# Tuning a minibinder against an EF-hand domain-containing protein

The target is an EF-hand domain-containing protein.

Target sequence: MIKGRLKNGFDIILQDEAVDDFEVFEALCDLEGDDADMKQILFIYRRLLGKEQYEALKAYLTEKDGRISLTEMMEILEEILGMSNETKNS

Starting minibinder: SEEEREELESKIWRLRVIILYLGLDENYLRRVGKATPRIIRFLERMMRRLEKKVAELKKKLAEA

Predicted starting complex, target first:
């Protein structure tokens, strides 16, 4: 279990099952292609966060900003994936 | 072209997402004691390949 806090103040918990996950890896390989299906991004969000946290994150953004920015969601994915690297200071 | 620029930016972002996940996976495997040399070499080789692609795409973006 990996815990982190996004820049916007939202707390995230990544389950070990979402890390080292072949289904996530398969979706990522699809993203490498020129014909990538953006629905794979949605799958990755849901797989990493679980349905409950994913919906809670969207609700949090809606409450704070009145909308869900595509740019902010993209930045949030980068923050989520970089959380375990925060414990290494080099 | 503007369409070419948008496609390059999208691909760069997607590749960065992949690179980040591979790093997360490597860190996890090391923490739980499952980081065999074979798996680590696979992950790092993929990360290096993708980083080269990102660098190449950034050059193309500068031209577009």
């Amino acid at each position: 279990m990996i815990k982190g806090r996004l820049k916007n103040g939202f707390d995230i918990i990544l389950q070990d099952e979402a890390v080292d996950d072949f289904e996530v890896f398969e979706a990522l390989c699809d993203l490498e292609g020129d014909d990538a299906d953006m629905k794979q991004i949605l799958f990755i969000y849901r797989r990493l966060l679980g349905k409950e946290q994913y919906e809670a994150l969207k609700a949090y953004l809606t409450e704070k900003d009145g909308r869900i920015s595509l740019t902010e969601m993209m930045e949030i994915l980068e923050e989520i994936l970089g959380m375990s690297n925060e414990t290494k200071n080099s | 072209s503007e369409e070419e620029r948008e496609e390059l930016e999208s691909k760069i972002w997607r590749l960065r997402v992949i690179i980040l996940y591979l790093g997360l996976d490597e860190n996890y495997l090391r923490r739980v004691g499952k980081a065999t040399p074979r798996i680590i070499r696979f992950l790092e080789r993929m990360m290096r390949r993708l980083e080269k692609k990102v660098a190449e795409l950034k050059k193309k973006l500068a031209e577009a």

All structures and outcomes here are computed, and none has been measured in the lab.

## 1. Val32 to Arg

Q: What happens when the binder's Val32, in helix 1, becomes Arg?

A: The predicted effect is neutral, so the starting design stays. Neither side chain keeps a steady contact with the target. Elsewhere, binder Trp13 gains a hydrogen bond to the backbone of target Met74, with no evident benefit.

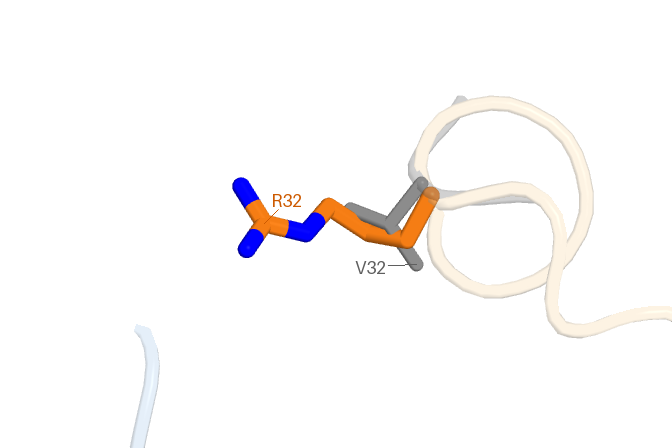
Val32 to Arg, with the old side chain in gray and the new in orange; target residues, blue in these close-ups, are too distant to appear here. Each close-up shows one of several predicted models, with close polar atoms joined by dashes; the text counts only contacts that most of the models share.

## 2. Lys60 to Glu

Q: Does changing Lys60 to Glu in the binder's helix 2 matter?

A: Affinity is expected to stay about the same, and the substitution is dropped. Neither Lys nor Glu engages the target, which probably explains why the charge reversal is tolerated.

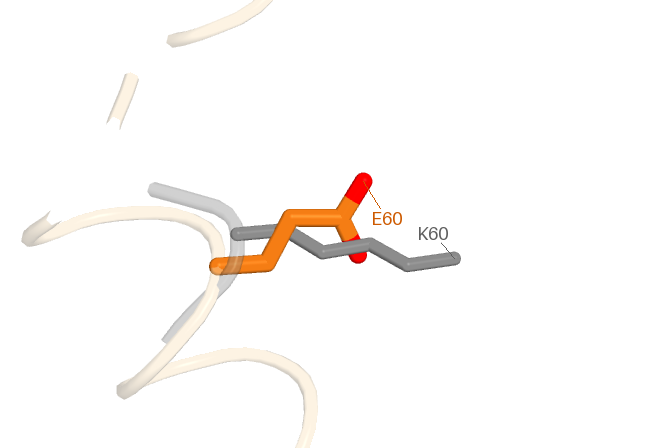
Lys60 to Glu, with no target residue near enough to draw.

## 3. Leu24 to Phe

Q: How does the binder fare with Leu24 to Phe in helix 1?

A: The predicted effect is negative, and Leu stays. Leu24 rests against target Val19 and Ser84, whereas the Phe variant cannot be placed reliably on the target. The larger, rigid ring may fit poorly, though there are no dependable contacts to confirm this.

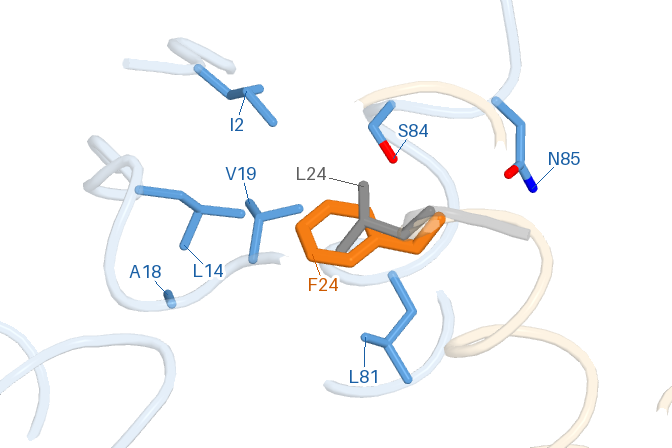
Leu24 to Phe, with target residues including Ile2, Val19, Leu81 and Ser84.

## 4. Asp25 to Leu

Q: What about the next binder position, Asp25 to Leu?

A: This substitution is expected to enhance affinity and gives the best design so far. Asp25 lies against target Asp20, putting negative charges close together. Leu only grazes target Val19, Asp20 and Phe25, so the benefit probably comes more from relieving repulsion than from its own packing.

Nearby, binder Tyr21 trades its hydrogen bonds to the backbone of target Ala18, Asp20 and Asp21 for one to Val19, and settles against target Phe25. Binder Ile18 also reaches target Leu31.

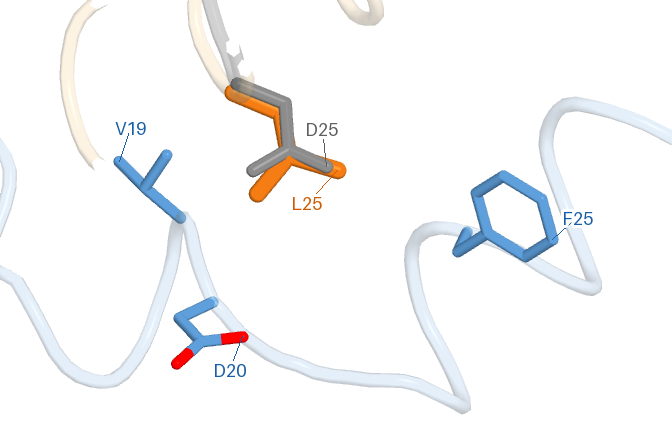
Asp25 to Leu, beside target Val19, Asp20 and Phe25.

## 5. Asn27 to Asp and Met47 to Lys

Q: What comes of pairing Asn27 to Asp in the binder's helix 1 with Met47 to Lys in helix 2?

A: The predicted effect is neutral, and neither is kept. Asp preserves Asn27's hydrogen bond to target Ser84, though not its packing there, while position 47 has no lasting target contact either way. Binder Leu22 loses touch with target Phe25, at no apparent overall cost.

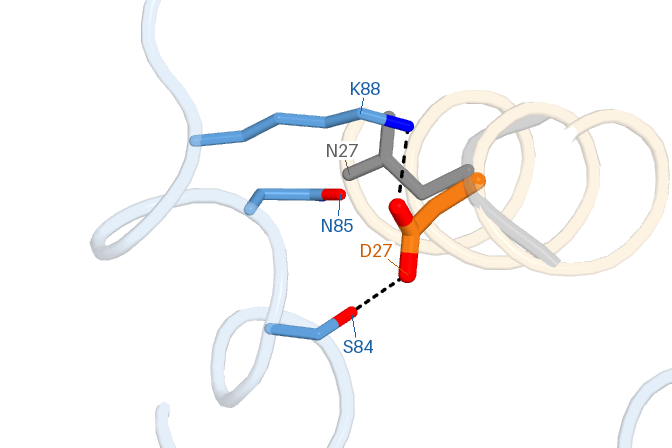
Asn27 to Asp, near target Ser84, Asn85 and Lys88.

## 6. Tyr21 to Glu and Leu24 to Ile

Q: How does the binder's helix 1 respond to Tyr21 to Glu together with Leu24 to Ile?

A: The predicted effect is strongly negative, and both are discarded. Tyr21 nestles among target Val24, Phe25, Leu28 and Leu81 while hydrogen bonding to the Val19 backbone. Binder Leu24 covers target Val19, Leu81 and Ser84.

The variant's position on the target is too uncertain to read new contacts. Putting a carboxylate in such a hydrophobic patch is a plausible cause, but the branching of Ile could also contribute.

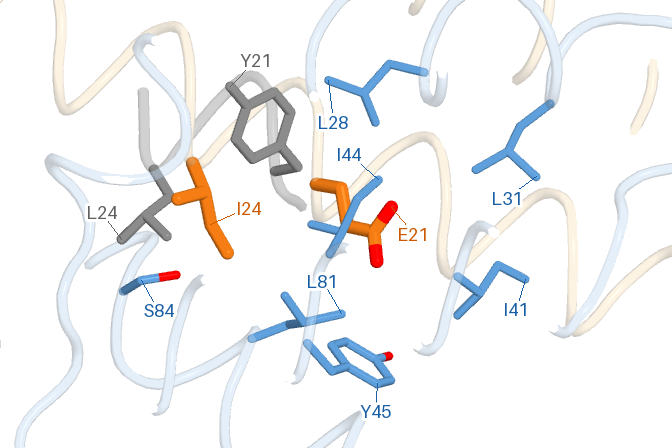
Tyr21 to Glu and Leu24 to Ile, with target residues including Leu28, Leu31, Ile41 and Leu81.

## 7. Leu22 to Ile

Q: Does swapping the binder's Leu22 for its isomer Ile, in helix 1, make a difference?

A: Little change in affinity is expected, so Leu remains. Leu22 leans on target Phe25, and Ile gives up that contact. As in trial 5, it appears dispensable.

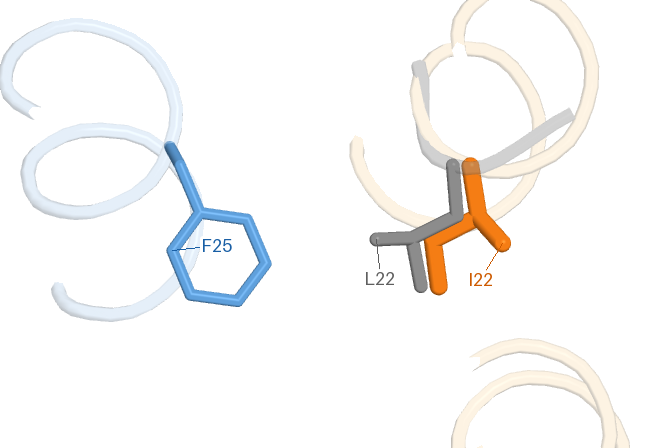
Leu22 to Ile, next to target Phe25.

## 8. Glu44 to Arg

Q: What does Glu44 to Arg do in the binder's helix 2?

A: Its predicted effect is neutral, leaving the best design so far unchanged. As at position 60, neither charge finds a steady partner on the target.

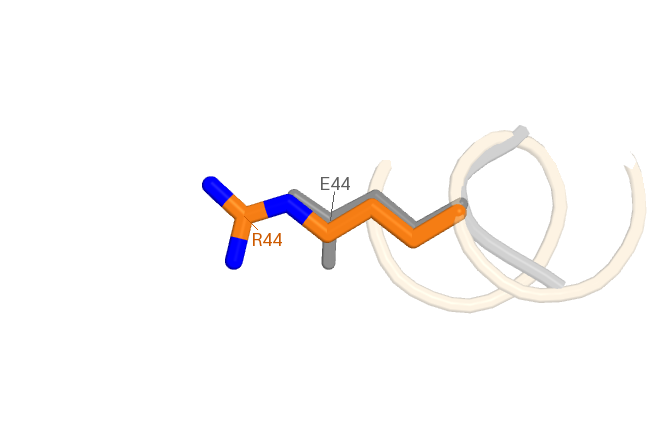
Glu44 to Arg, with no target residue within drawing range.

## 9. Trp13 to Phe

Q: What is the effect of Trp13 to Phe in the binder's helix 1?

A: It is expected to reduce affinity, so Trp stays. Trp13 lies against target Ile41, Met74, Leu77 and Glu78, with hydrogen bonds to Glu78 and the Met74 backbone. Phe keeps most of the packing but no longer reaches Leu77, and it lacks the indole NH needed to donate a hydrogen bond. This site seems to reward a large ring that includes a donor.

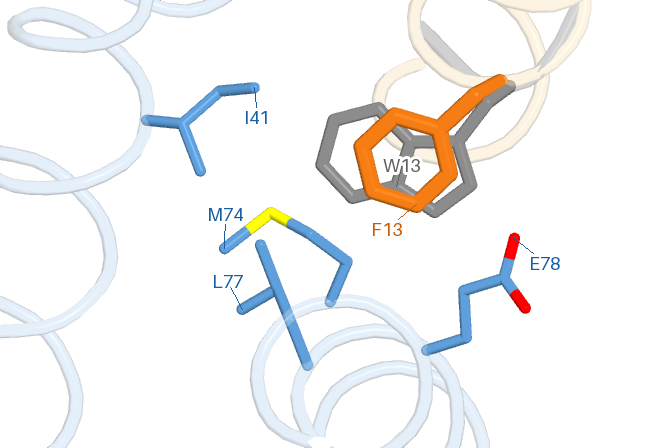
Trp13 to Phe, among target Ile41, Met74, Leu77 and Glu78.

## 10. Leu22 to Ile and Leu43 to Ile

Q: What if Leu22 to Ile is combined with Leu43 to Ile in the binder's helix 2?

A: The pair has a negative predicted effect and is not kept. Position 22 again loses target Phe25, and position 43 makes no steady target contact before or after. Since Leu22 to Ile alone is neutral, suspicion falls on Ile43 or on the combination. The contacts do not explain the loss.

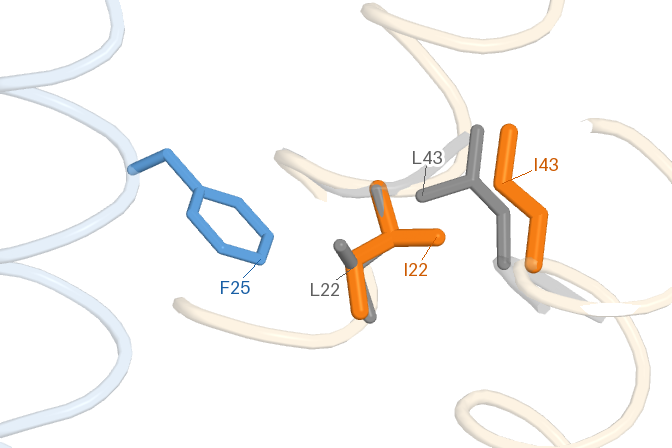
Leu22 to Ile and Leu43 to Ile, with target Phe25.

## 11. Tyr28 to Val

Q: How does Tyr28 to Val, in the binder's helix 1, turn out?

A: The predicted effect is strongly positive, making this the best design so far. Tyr28 sits against target Asp16, Val19 and Asp20. The smaller Val keeps Asp16 and Val19 but no longer touches Asp20.

Other binder residues move in: Leu29 meets target Asp20, Val32 meets target Asp16, and Lys34 in the loop forms a salt bridge with Asp20. The bulky ring may have been holding this end of the binder away from the target.

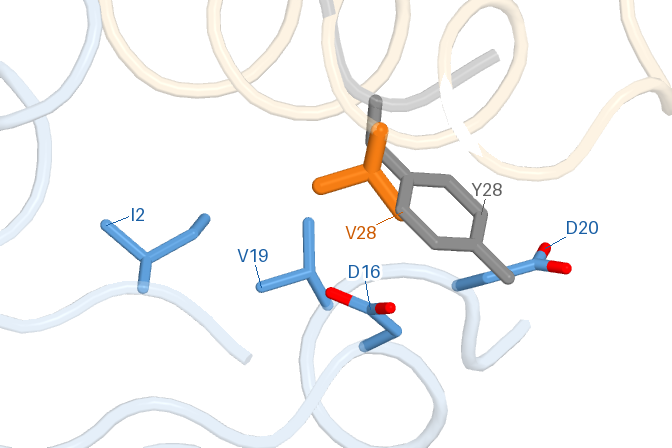
Tyr28 to Val, near target Ile2, Asp16, Val19 and Asp20.

## 12. Leu20 to Glu and Leu43 to Phe

Q: What follows from Leu20 to Glu in the binder's helix 1 plus Leu43 to Phe in helix 2?

A: Together they are expected to reduce affinity sharply, and both are dropped. Leu20 contacts target Glu78 and Leu81. Glu still touches Leu81 but brings a negative charge close to Glu78. Position 43 only brushes target Phe25 as either Leu or Phe, and binder Val32 loses target Asp16. Repulsion is a likely contributor, although this trial cannot separate it from an effect of Phe43.

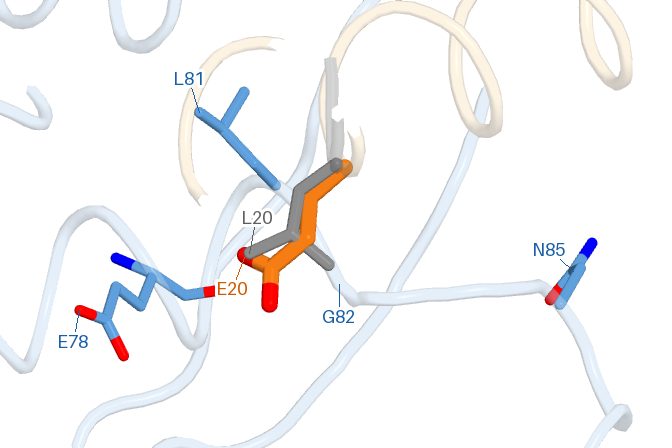
Leu20 to Glu, near target Glu78, Leu81, Gly82 and Asn85.

## 13. Arg14 to Phe

Q: How does the design respond when the binder's Arg14, in helix 1, becomes Phe?

A: The predicted effect is negative, and Arg is retained. Arg14 lies along target Leu31 and Ala36 and hydrogen bonds to the backbone of Leu31 and Gly33. Phe keeps the packing and adds target Ile41, but its ring cannot make those bonds. The extra hydrophobic contact apparently fails to replace them.

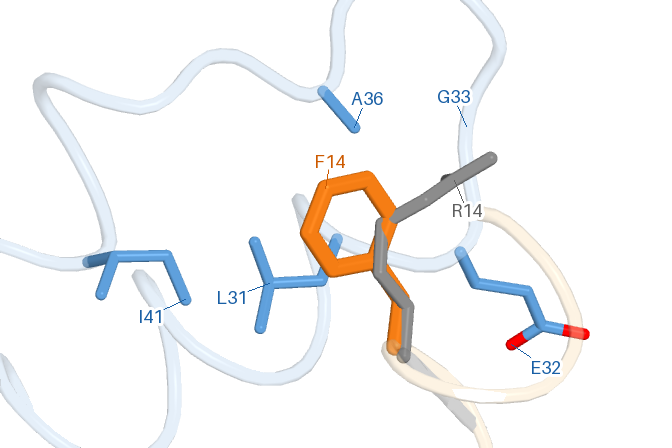
Arg14 to Phe, with target Leu31, Gly33, Ala36 and Ile41.

## 14. Leu24 to Phe

Q: What does Leu24 to Phe do now that the binder carries Leu25 and Val28?

A: It is again expected to reduce affinity, so Leu stays. Leu24 now touches target Ile2, Val19, Leu81 and Ser84. Phe keeps these and adds target Leu14, but binder Val17 loses target Leu81. Taken with trial 3, this suggests that the ring is too bulky to seat without disturbing the surrounding fit.

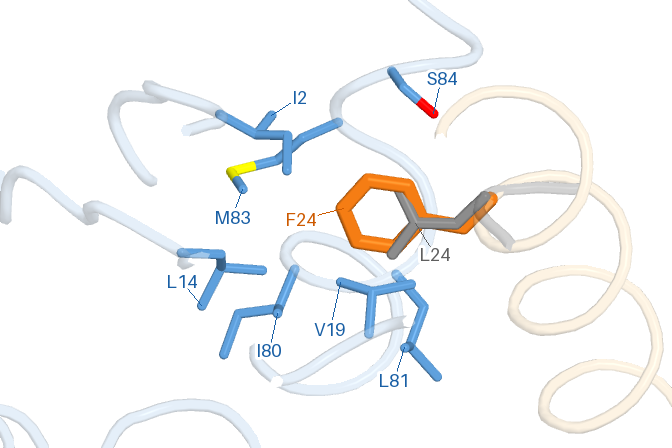
Leu24 to Phe, among target residues including Ile2, Leu14, Val19 and Leu81.

## 15. Arg31 to Glu and Arg49 to Glu

Q: What happens with Arg31 to Glu in the binder's helix 1 and Arg49 to Glu in helix 2?

A: These reversals have a negative predicted effect and are discarded. Arg31's salt bridge with target Asp16 gives way to like charges sitting close together. Arg49's salt bridge with target Glu32 disappears, with nothing in its place. Both changes seem ill suited to an acidic surface, though their separate costs are unknown.

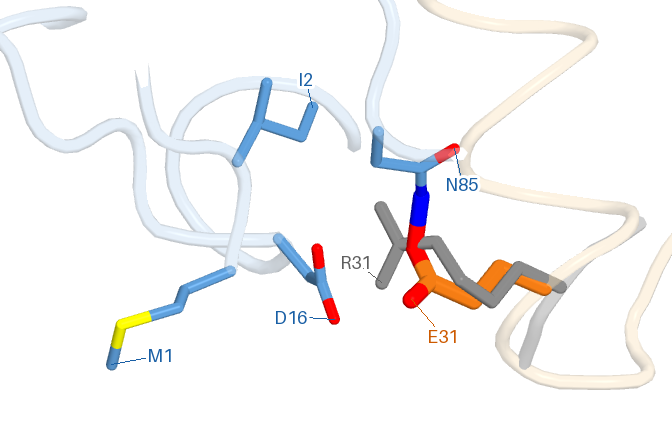
Arg31 to Glu, near target Met1, Ile2, Asp16 and Asn85.

## 16. Ser10 to Phe and Val17 to Leu

Q: What is the result of Ser10 to Phe with Val17 to Leu, both in the binder's helix 1?

A: The pair is expected to enhance affinity, and both join the best design so far. Position 10 has no steady target contact as Ser or Phe. Position 17 shifts from target Leu77 and Leu81 to Glu78 and Leu81, while binder Trp13 also loses Leu77.

The contacts offer no clear explanation. Leu may fit better, and it generally favors a helix more than Val does, but neither substitution is tried alone.

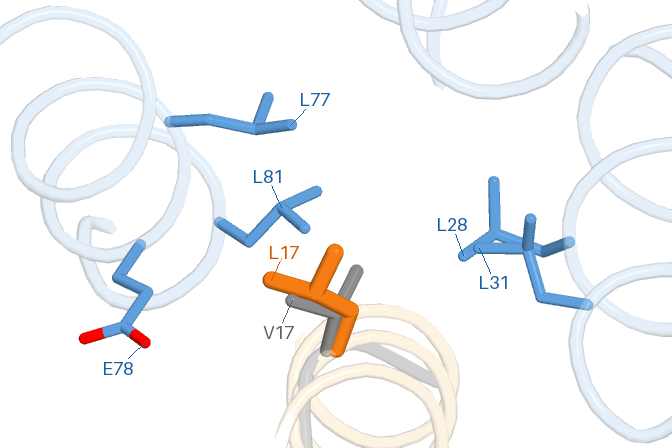
Val17 to Leu, with target residues including Leu77, Glu78 and Leu81.

## 17. Ile18 to Arg

Q: How does Ile18 to Arg, in the binder's helix 1, affect the design?

A: A large drop in affinity is expected, and Ile stays. Ile18 fits against target Leu28, Leu31 and Glu32. Arg forms a salt bridge with Glu32 and still touches Leu28, but loses Leu31.

The binder also loses Leu15's packing and Arg49's salt bridge with target Glu32, along with Phe42's contact with target Phe25. The new Arg seems to compete for an acid that already has partners, while sacrificing hydrophobic fit.

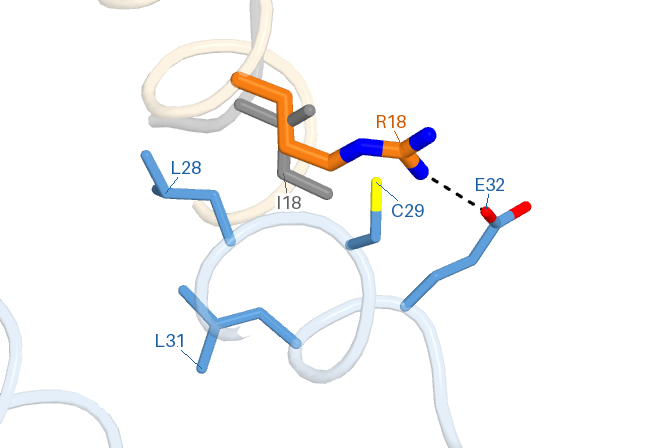
Ile18 to Arg, beside target Leu28, Cys29, Leu31 and Glu32.

## 18. Leu17 to Arg and Lys34 to Thr

Q: What about Leu17 to Arg in the binder's helix 1, together with Lys34 to Thr in the loop?

A: The predicted effect is strongly negative, and neither is kept. Arg17 retains Leu's contacts with target Glu78 and Leu81, reaches Leu77 and forms a salt bridge with Glu78. Thr34, however, gives up Lys34's salt bridge with target Asp20. Binder Tyr21 also stops packing against target Val19, and binder Phe42 loses target Phe25. The cost could come from a partly buried charge at 17, the lost loop anchor, or both.

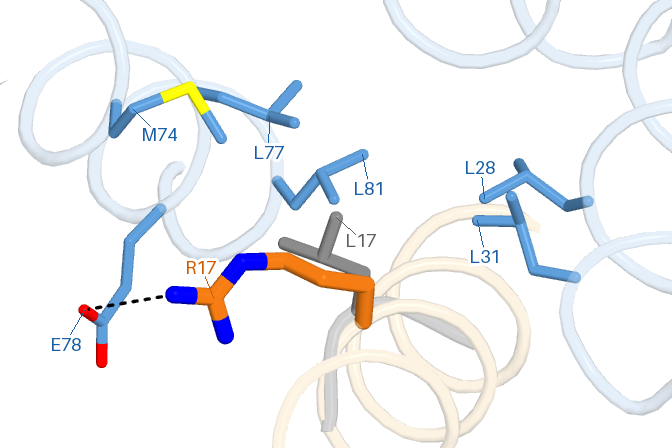
Leu17 to Arg, with target residues including Leu77, Glu78 and Leu81.

## The final design

The best design overall comes from trial 16 and carries Ser10 to Phe, Val17 to Leu, Asp25 to Leu and Tyr28 to Val. Its interface is modelled with confidence, and it is expected to bind much more strongly than the starting design.

Final sequence: SEEEREELEFKIWRLRLIILYLGLLENVLRRVGKATPRIIRFLERMMRRLEKKVAELKKKLAEA

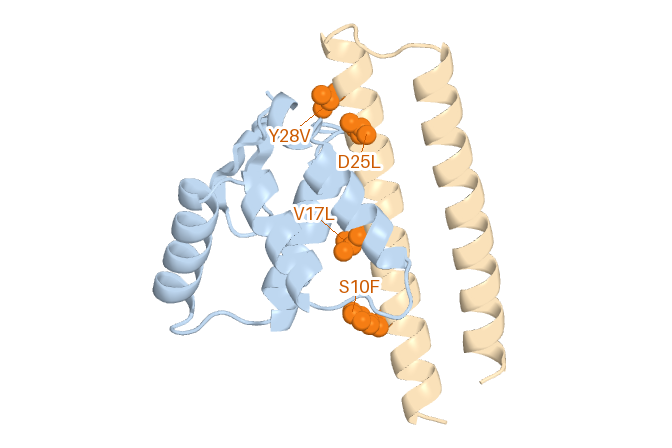
The final complex, with the target in pale blue, the binder in pale orange and the side chains that differ from the start as orange spheres.

## What this target wants from a binder

The predictions favor a hydrophobic face on helix 1. Binder Leu17, Ile18, Leu20, Tyr21 and Leu24 cover a target patch that includes Val19, Val24, Phe25, Leu28, Leu31 and Leu81, with Phe42 and Met46 from helix 2 also meeting Phe25. Size matters: Leu is preferred to Phe at binder position 24, and Val to Tyr at 28. At 13 and 14, the predictions favor side chains that both pack and donate hydrogen bonds, as Trp and Arg do.

Around that face, the favored design pairs positive charges with target acids: binder Lys11 with Asp34, Arg31 with Asp16, Lys34 with Asp20, and Arg49 and Lys53 with Glu32. These pairings are not tested individually.

The predictions argue against an acid at binder position 25 and, from paired substitutions only, at 20, 21, 31 and 49. They also disfavor Arg at 18, and possibly at 17, even though it forms a salt bridge. On this target, positive charge appears to belong around the rim, with the center left to well-fitted hydrophobic side chains.